# Designing a minibinder against a DUF222 domain

A phenylalanine is the lone aromatic residue in the binding site on this DUF222 domain-containing protein from Actinomycetes. Around it lie glycine-rich stretches, loops bearing leucines, and several arginines. The binder is a 63-residue protein with three helices. All structures and binding effects described here come from computation, not from experiment.

Target sequence, possibly one domain of the full protein: MREQDPRVPADVEQYLIELFARAGQLGGSIGGGVGAGGAGALGGGRGGAKGGARGAMRLRTVVEDRGTVAPLTRDEALQKLTSAFPKLIPLPTADAAVRVAIPLGLTGLQQVVVDILVPASSDGQQLPLVRTYCKEGLLSRKPAARIADQVANALQNQ

Starting binder: MTAKEQIKEFLEELKKQDPNLAEALDELARKIDEQPFEDYDDDEIFVIALHDLDEVYGEAELQ

The two are predicted to dock like this:
Amino acid sequence: MREQDPRVPADVEQYLIELFARAGQLGGSIGGGVGAGGAGALGGGRGGAKGGARGAMRLRTVVEDRGTVAPLTRDEALQKLTSAFPKLIPLPTADAAVRVAIPLGLTGLQQVVVDILVPASSDGQQLPLVRTYCKEGLLSRKPAARIADQVANALQNQ
Amino acid sequence: MTAKEQIKEFLEELKKQDPNLAEALDELARKIDEQPFEDYDDDEIFVIALHDLDEVYGEAELQ
């Protein structure tokens, strides 16, 4: 579960690690939402930012690619994504035409990062590629793949 | 008490609060038991369990 897919950009990996570091630093904020006793023991003060980051580095970042069926502009892709995922978080990017994070859980510790990649072909029309990234744990319901499918479907609707 | 034992007790408490999630919480408990966590420290195990709780409570899908 530690092998890194070479398609994962360093800034995406760092973003995903920082989510865990932030959770560790906040010390039990997740646990407080689900009960005082055992939840406090899991979340309260353990590990701090460094413990959170170390834990994230144990998890493999899963990458999923999906093709699209029609050309889209950057603005069209972002509009369709925002309509489908109103809670998305825009992220900076040098490489993708659009990059967003989609929080999946109650706490936002699990997020799927989505890149919309448009190849810079000089005279060939190329369809955008959906690429998703997610730190997937022991109980994985394939969030990178599920969100990749949902994004591809959202981009083809309308 | 080991990290695994602490996590399992916590998951049992969550089942009391959210009985509709019992199957998913039991599955998480099994996955944690199955993982050897060789050379993991307790902090790593705990944050991984917290991350996986978002999968159990994460019903915020498209649709």
């Amino acid at each position: 579960m530690r092998e890194q897919d070479p398609r994962v950009p360093a800034d995406v990996e760092q973003y995903l690690i920082e989510l865990f570091a932030r959770a560790g630093q906040l010390g039990g904020s997740i646990g407080g939402g689900v009960g005082a006793g055992g939840a406090g023991a899991l979340g309260g003060g353990r590990g701090g930012a460094k413990g959170g980051a170390r834990g994230a580095m144990r998890l493999r970042t899963v990458v999923e690619d999906r093709g699209t069926v029609a050309p889209l502009t950057r603005d069209e892709a972002l509009q369709k994504l925002t309509s489908a995922f109103p809670k998305l978080i825009p992220l900076p990017t040098a490489d993708a035409a659009v990059r967003v994070a989609i929080p999946l859980g109650l706490t936002g510790l699990q997020q799927v990062v989505v890149d919309i990649l448009v190849p810079a072909s000089s005279d060939g029309q190329q369809l955008p590629l959906v690429r998703t990234y997610c730190k997937e744990g022991l109980l994985s319901r394939k969030p990178a793949a599920r969100i990749a499918d949902q994004v591809a479907n959202a981009l083809q609707n309308q | 008490m080991t990290a695994k034992e602490q996590i399992k007790e916590f998951l049992e408490e969550l089942k009391k609060q959210d009985p509709n999630l019992a199957e998913a919480l039991d599955e998480l408990a099994r996955k944690i038991d199955e993982q050897p966590f060789e050379d993991y420290d307790d902090d790593e195990i705990f944050v991984i369990a917290l991350h996986d709780l978002d999968e159990v409570y994460g019903e915020a899908e498209l649709q």

Each candidate adds one mutation to the reference, meaning the best design up to that point, and is compared with it. The starting binder is the initial reference.

## The Arg54–Arg58 helix and the Leu139 loop

Mutating binder Val56 to Glu, in helix 3, is strongly disfavored by the calculation. The valine only grazes target Leu139 and Arg141, and the mutant has no reliably modelled binding position. Such light contact hardly explains so large a loss; the charge may instead disturb the binder's own helix packing.

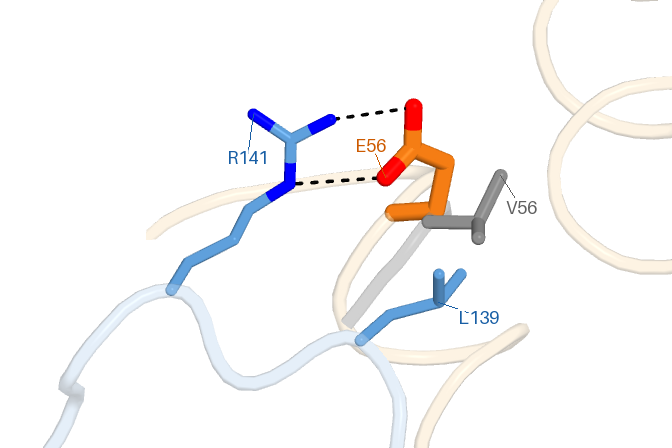
Binder Val56 to Glu near target Leu139 and Arg141, with the old side chain gray, the new one orange and target residues blue. In every panel, a dashed line is a polar contact in that particular model; some don't hold up in repeat predictions, and the text doesn't count them.

Changing Glu44 to Gln, also in helix 3, is predicted to weaken binding. The glutamate lies against target Arg54, Gly55 and Arg58 and forms salt bridges with both arginines. Glutamine has nearly the same shape but no charge, and the complex becomes uncertain, which suggests that the charge pairing matters.

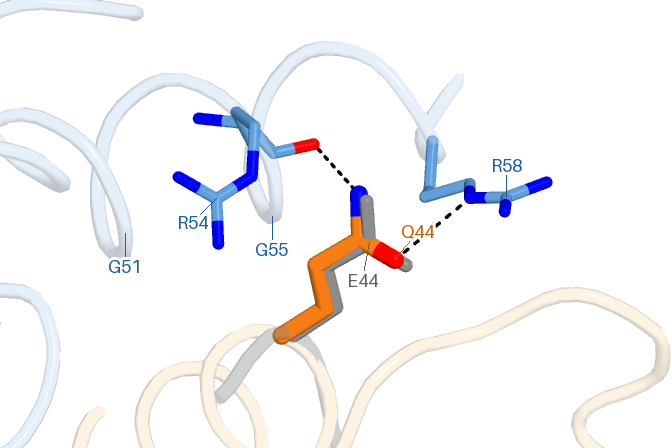
Binder Glu44 to Gln beside target Arg54, Gly55 and Arg58.

With Glu27 to Phe, in helix 2, predicted binding is reduced. The glutamate rests against target Leu139, which might seem a good partner for an aromatic ring, yet no dependable pose emerges. Target Arg141 is also nearby, so an acid may suit this partly charged surface better.

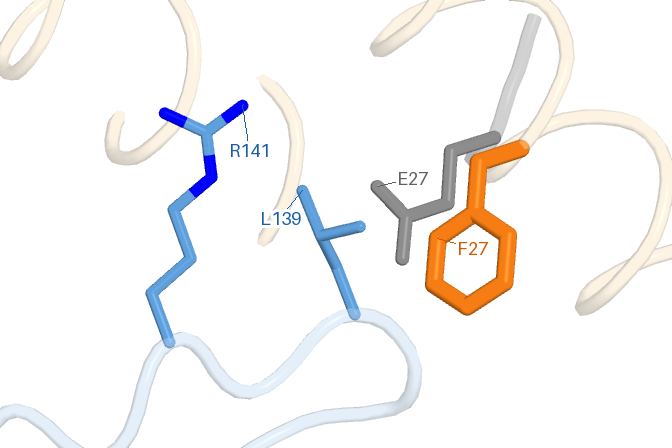
Binder Glu27 to Phe with target Leu139 and Arg141.

The candidate carrying Val47 to Gln is expected to be a weaker binder. From helix 3, the valine fits against target Phe20, Gly52 and Gly55. Glycines let a small nonpolar group approach the backbone closely, whereas a longer, polar glutamine probably fits poorly. The mutant cannot be placed with confidence.

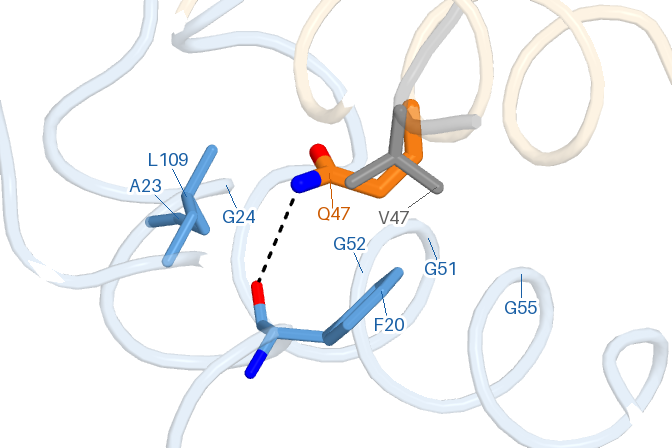
Binder Val47 to Gln among target Phe20, Gly52 and Gly55.

Shortening Glu44 to Asp sharply reduces predicted binding. Aspartate keeps the charge that pairs with target Arg54 and Arg58 but is a methylene shorter, and it yields no trustworthy pose. Taken with the glutamine result, this implies that the position needs both charge and reach. None of these mutations is kept.

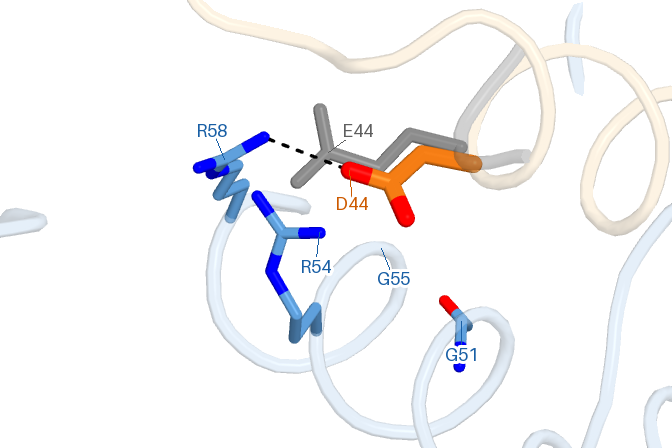
Binder Glu44 to Asp facing target Arg54 and Arg58.

## The C-terminal end and the Leu104–Gln110 loop

Replacing Leu62 with Tyr, near the end of helix 3, leaves predicted binding essentially unchanged. The leucine touches target Ala84, Phe85 and Gln150. In the new pose, tyrosine instead lies on target Leu104 and hydrogen-bonds to the backbone of Pro103, apparently trading one set of contacts for another of similar worth.

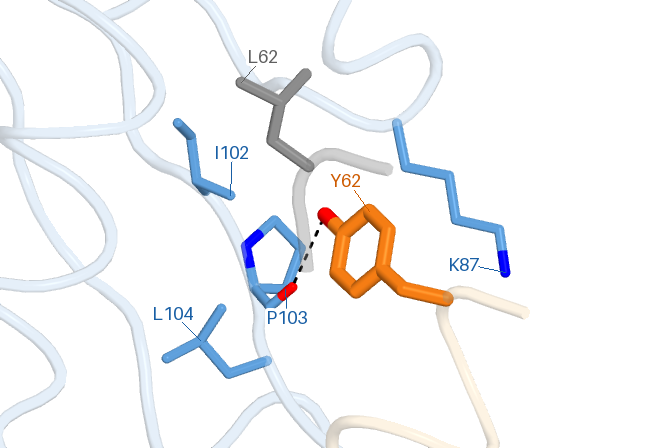
Binder Leu62 to Tyr near target Pro103 and Leu104, with the old binder overlaid on the new pose.

Leu62 to Trp is likewise neither favored nor disfavored by the calculation. The indole leaves the leucine's partners and settles on target Leu104, while binder His51 loses touch with target Leu59 and Glu136. A larger nonpolar surface at this end seems to bring no net benefit.

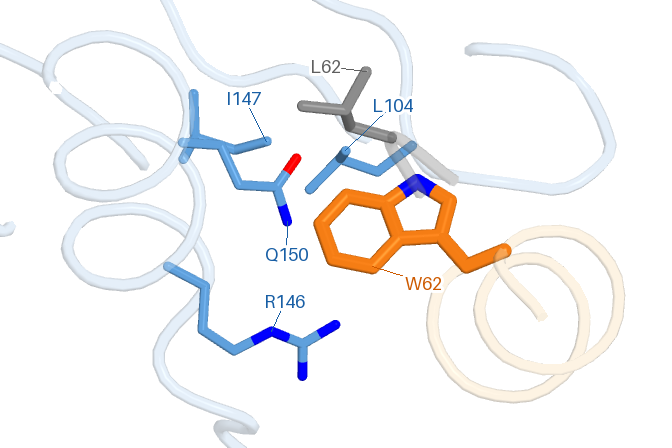
Binder Leu62 to Trp near target Leu104, Arg146, Ile147 and Gln150, with the old binder overlaid on the new pose.

Lengthening Asp54 to Glu, in helix 3, makes little difference to predicted binding. The aspartate hydrogen-bonds to the backbone of target Thr107, Leu109 and Gln110, and to the Thr107 side chain. Glutamate keeps the Thr107 bonds and exchanges the others for one to the Leu106 backbone. The loop appears to cradle a carboxylate at either length.

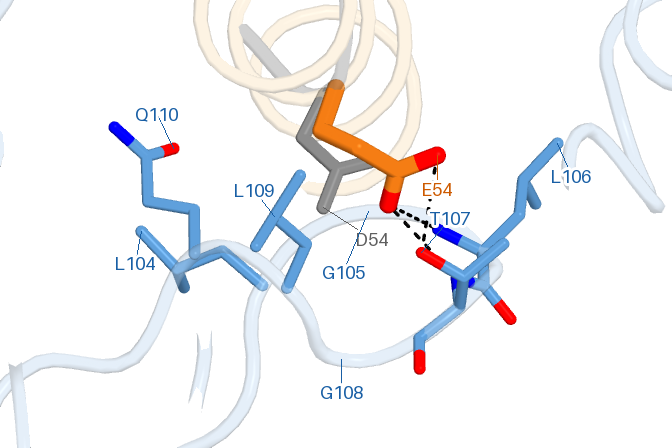
Binder Asp54 to Glu against the target loop from Leu104 to Gln110.

For Glu55 to Trp, one residue along, predicted binding stays about the same. The glutamate hydrogen-bonds to target Gln110 and Arg141 and forms a salt bridge with Arg146. Tryptophan gives these up and lies against target Leu104, Gln110, Arg141 and Pro143, so broader packing may offset the lost polar bonds. The starting binder remains the reference.

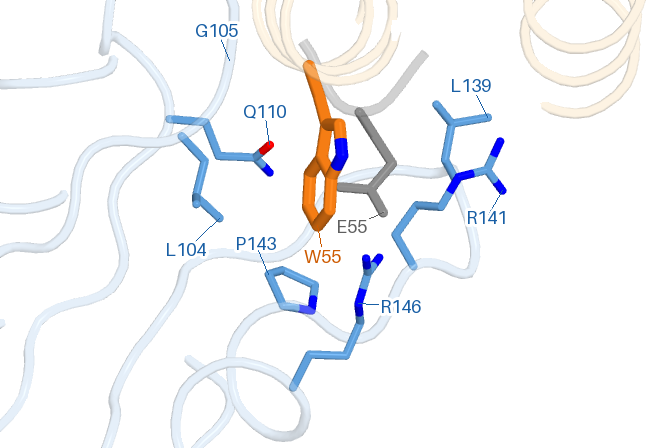
Binder Glu55 to Trp among target Leu104, Gln110, Arg141, Pro143 and Arg146.

## Helices 1 and 2 and the loop before helix 3

Ile32 to Glu, in helix 2, is expected to make a much weaker binder. The isoleucine has only marginal contact with target Leu138, yet the mutant lacks a credible pose. As with binder Val56, the cause may lie within the binder, where a charge could unsettle nonpolar packing.

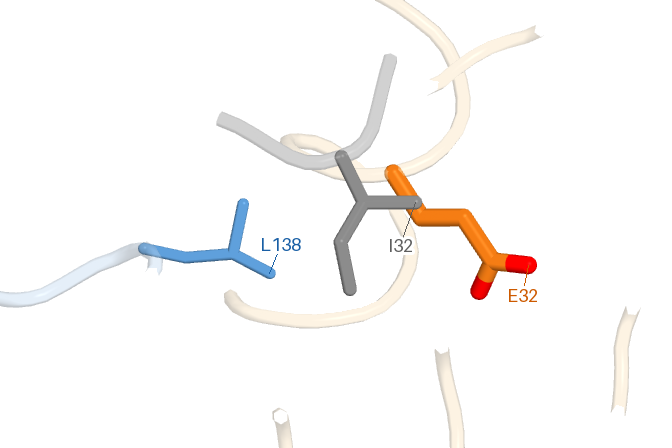
Binder Ile32 to Glu near target Leu138.

Swapping Glu13 for Asp, in helix 1, has no appreciable effect on predicted binding. Neither acid makes lasting contact with the target. Contacts still shift elsewhere, with binder Asp54 gaining a backbone partner in target Leu106, a reminder that small rearrangements need not signal a better design.

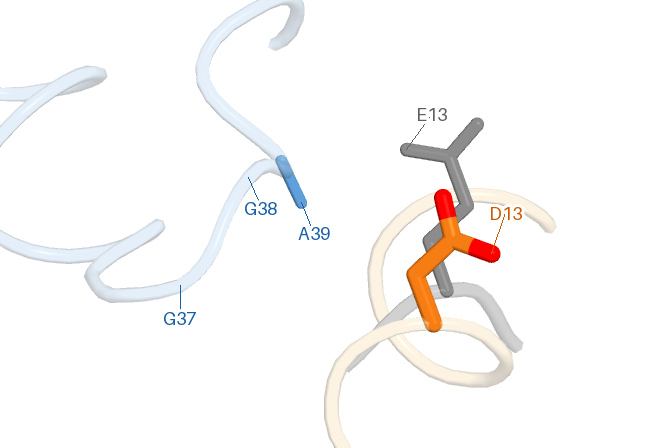
Binder Glu13 to Asp with target Gly37, Gly38 and Ala39.

Enlarging Ile32 to Trp is disfavored by the calculation. Tryptophan is hydrophobic like the isoleucine at the edge of target Leu138, but the binder's placement is again unresolved. Since both a charged and a bulky replacement lose ground, the position probably calls for a compact nonpolar side chain.

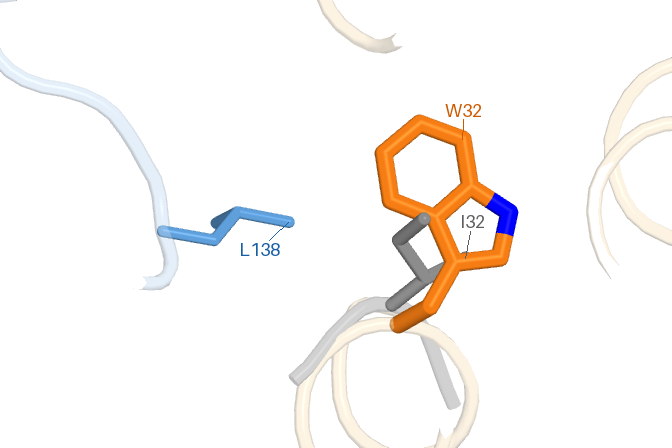
Binder Ile32 to Trp near target Leu138.

Mutating Asp41 to Phe, in the loop leading into helix 3, is predicted to weaken binding. The aspartate forms a salt bridge with target Arg54, which phenylalanine cannot do, and no convincing complex results. Losing that charge pair is a plausible cause. The reference stays as it is.

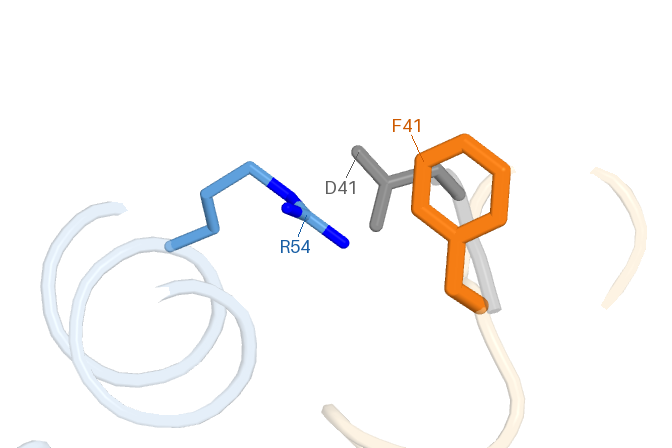
Binder Asp41 to Phe beside target Arg54.

## Along helix 3

Predicted binding is reduced when His51 is mutated to Arg. The histidine sits among target Phe20, Leu59, Leu109, Gln110 and Glu136 and hydrogen-bonds to the Lys135 backbone. The arginine mutant gives no firm pose. A long, charged side chain is probably a poor match for this largely nonpolar pocket.

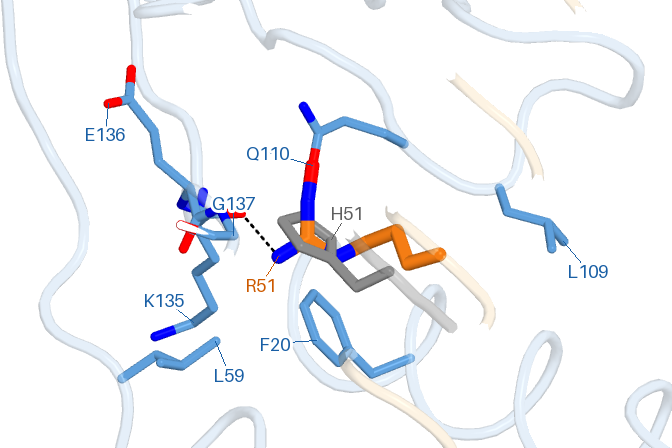
Binder His51 to Arg among target Phe20, Leu59, Leu109, Gln110 and Lys135.

Leu62 to Glu leaves predicted binding about level with the reference. The leucine's contacts with target Ala84, Phe85 and Gln150 disappear, and the glutamate merely brushes Leu104. With aromatic and acidic replacements faring alike, this side chain seems to contribute little.

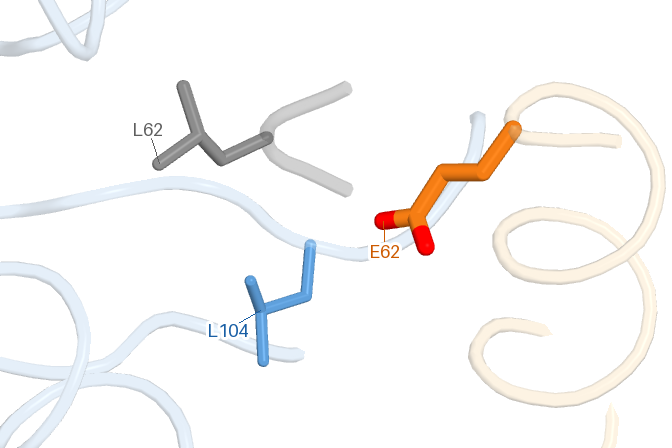
Binder Leu62 to Glu near target Leu104, with the old binder overlaid on the new pose.

Changing His51 to Tyr is strongly favored by the calculation. Tyrosine retains the histidine's contacts with target Phe20, Leu59, Leu109 and Gln110 and its hydrogen bond to the Lys135 backbone. It trades contact with Glu136 for Lys135 and Gly137, and adds a hydrogen bond to Gln110. Nearby, binder Asp54 gains bonds to the target Leu106 backbone, while binder Glu55 loses its salt bridge with target Arg146.

The larger, neutral ring probably fills the pocket better while still offering a polar tip, without arginine's charge. This candidate becomes the reference.

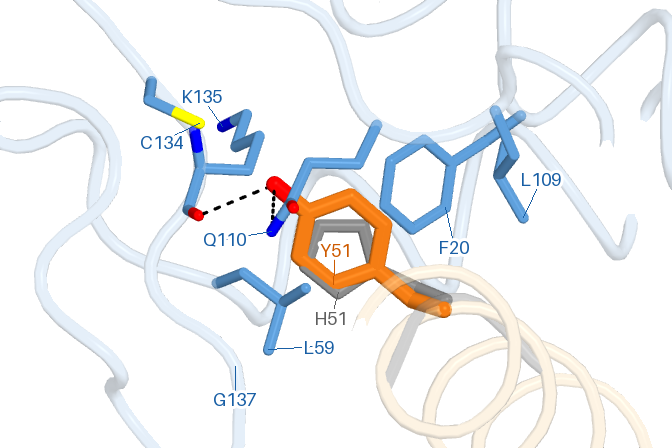
Binder His51 to Tyr among target Phe20, Leu59, Leu109, Gln110, Lys135 and Gly137.

On the Tyr51 background, Asp43 to Gly leaves predicted binding much as it was. At the start of helix 3, the aspartate touches target Arg46 and Gly47 and pairs with Arg54; glycine only skims Arg46 and Gly51. The salt bridge may be dispensable because other binder acids also serve Arg54. The mutation is not carried forward.

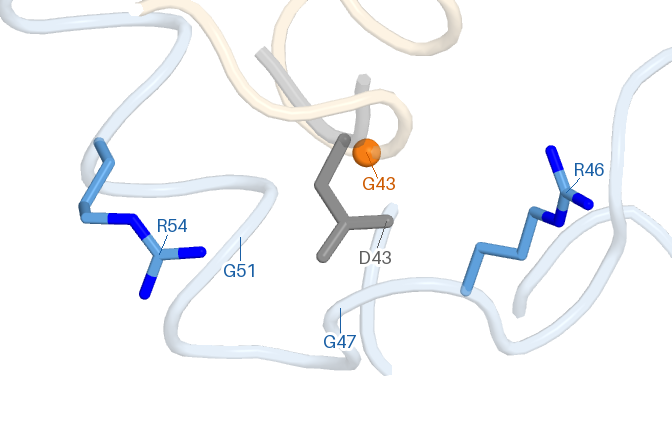
Binder Asp43 to Gly near target Arg46, Gly47, Gly51 and Arg54.

Reversing the charge with Glu55 to Arg is predicted to strengthen binding. In the reference, the glutamate hydrogen-bonds to target Gln110 and lies against it and Arg141. Arginine preserves these contacts, extends over target Leu139 and Pro143, and hydrogen-bonds to the backbone of Lys135 and Leu139. Binder Tyr51 loses contact with target Leu59.

A cation is a surprising fit beside target Arg141, but its long side chain can donate hydrogen bonds to backbone carbonyls, which glutamate cannot. That may explain the gain, and may also be what tryptophan's packing lacked, though that mutation was tested alongside His51. This candidate becomes the reference.

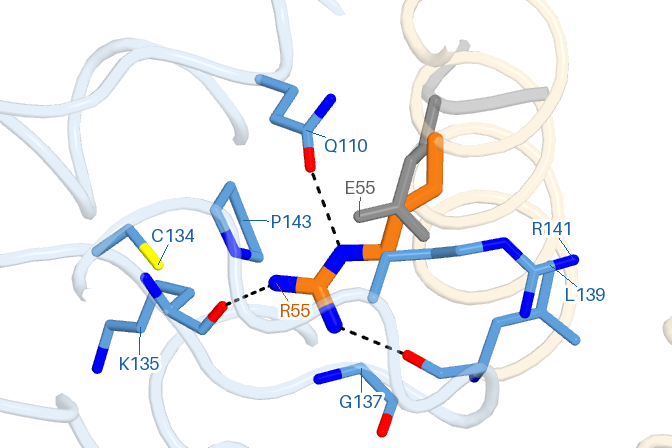
Binder Glu55 to Arg among target Gln110, Lys135, Leu139, Arg141 and Pro143.

## The interface as a whole

The best design carries His51 to Tyr and Glu55 to Arg. It is expected to be a much stronger binder than the starting design, and its interface is modelled with confidence.

Final binder: MTAKEQIKEFLEELKKQDPNLAEALDELARKIDEQPFEDYDDDEIFVIALYDLDRVYGEAELQ

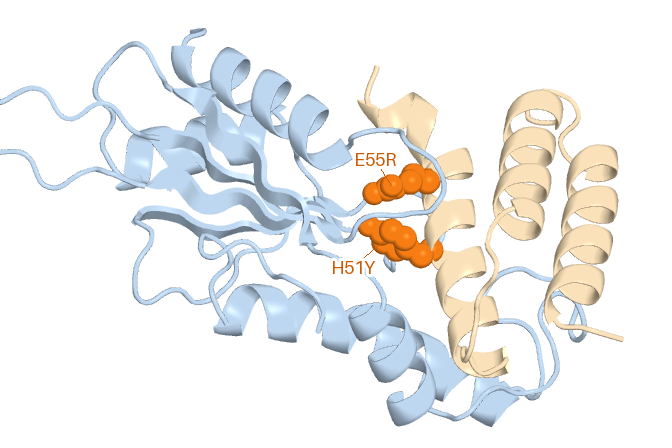
The final complex, with the target pale blue, the binder pale orange and the mutated side chains as orange spheres.

The predictions favor an interface carried by binder helix 3. Position 51 is best served by a neutral aromatic ring with a polar tip, set between target Phe20, Leu109 and the Lys135 backbone. Position 55 benefits from a long hydrogen-bond donor that reaches the backbone of target Lys135 and Leu139. Position 47 suits a small nonpolar side chain against target Phe20 and the neighboring glycines.

Acids are favored at binder positions 41 and 44, facing target Arg54 and Arg58, with glutamate's full length at 44. Either acid serves at 54, in the target's Thr107 loop. Binder positions 13, 43 and 62 tolerate the changes tried, with no predicted gain.

The calculations argue against arginine at binder position 51, glutamine at 47, and phenylalanine in place of the acids at 27 or 41. They also favor keeping compact nonpolar residues at 32 and 56, even though these hardly meet the target: avoid a negative charge at either, and extra bulk at 32.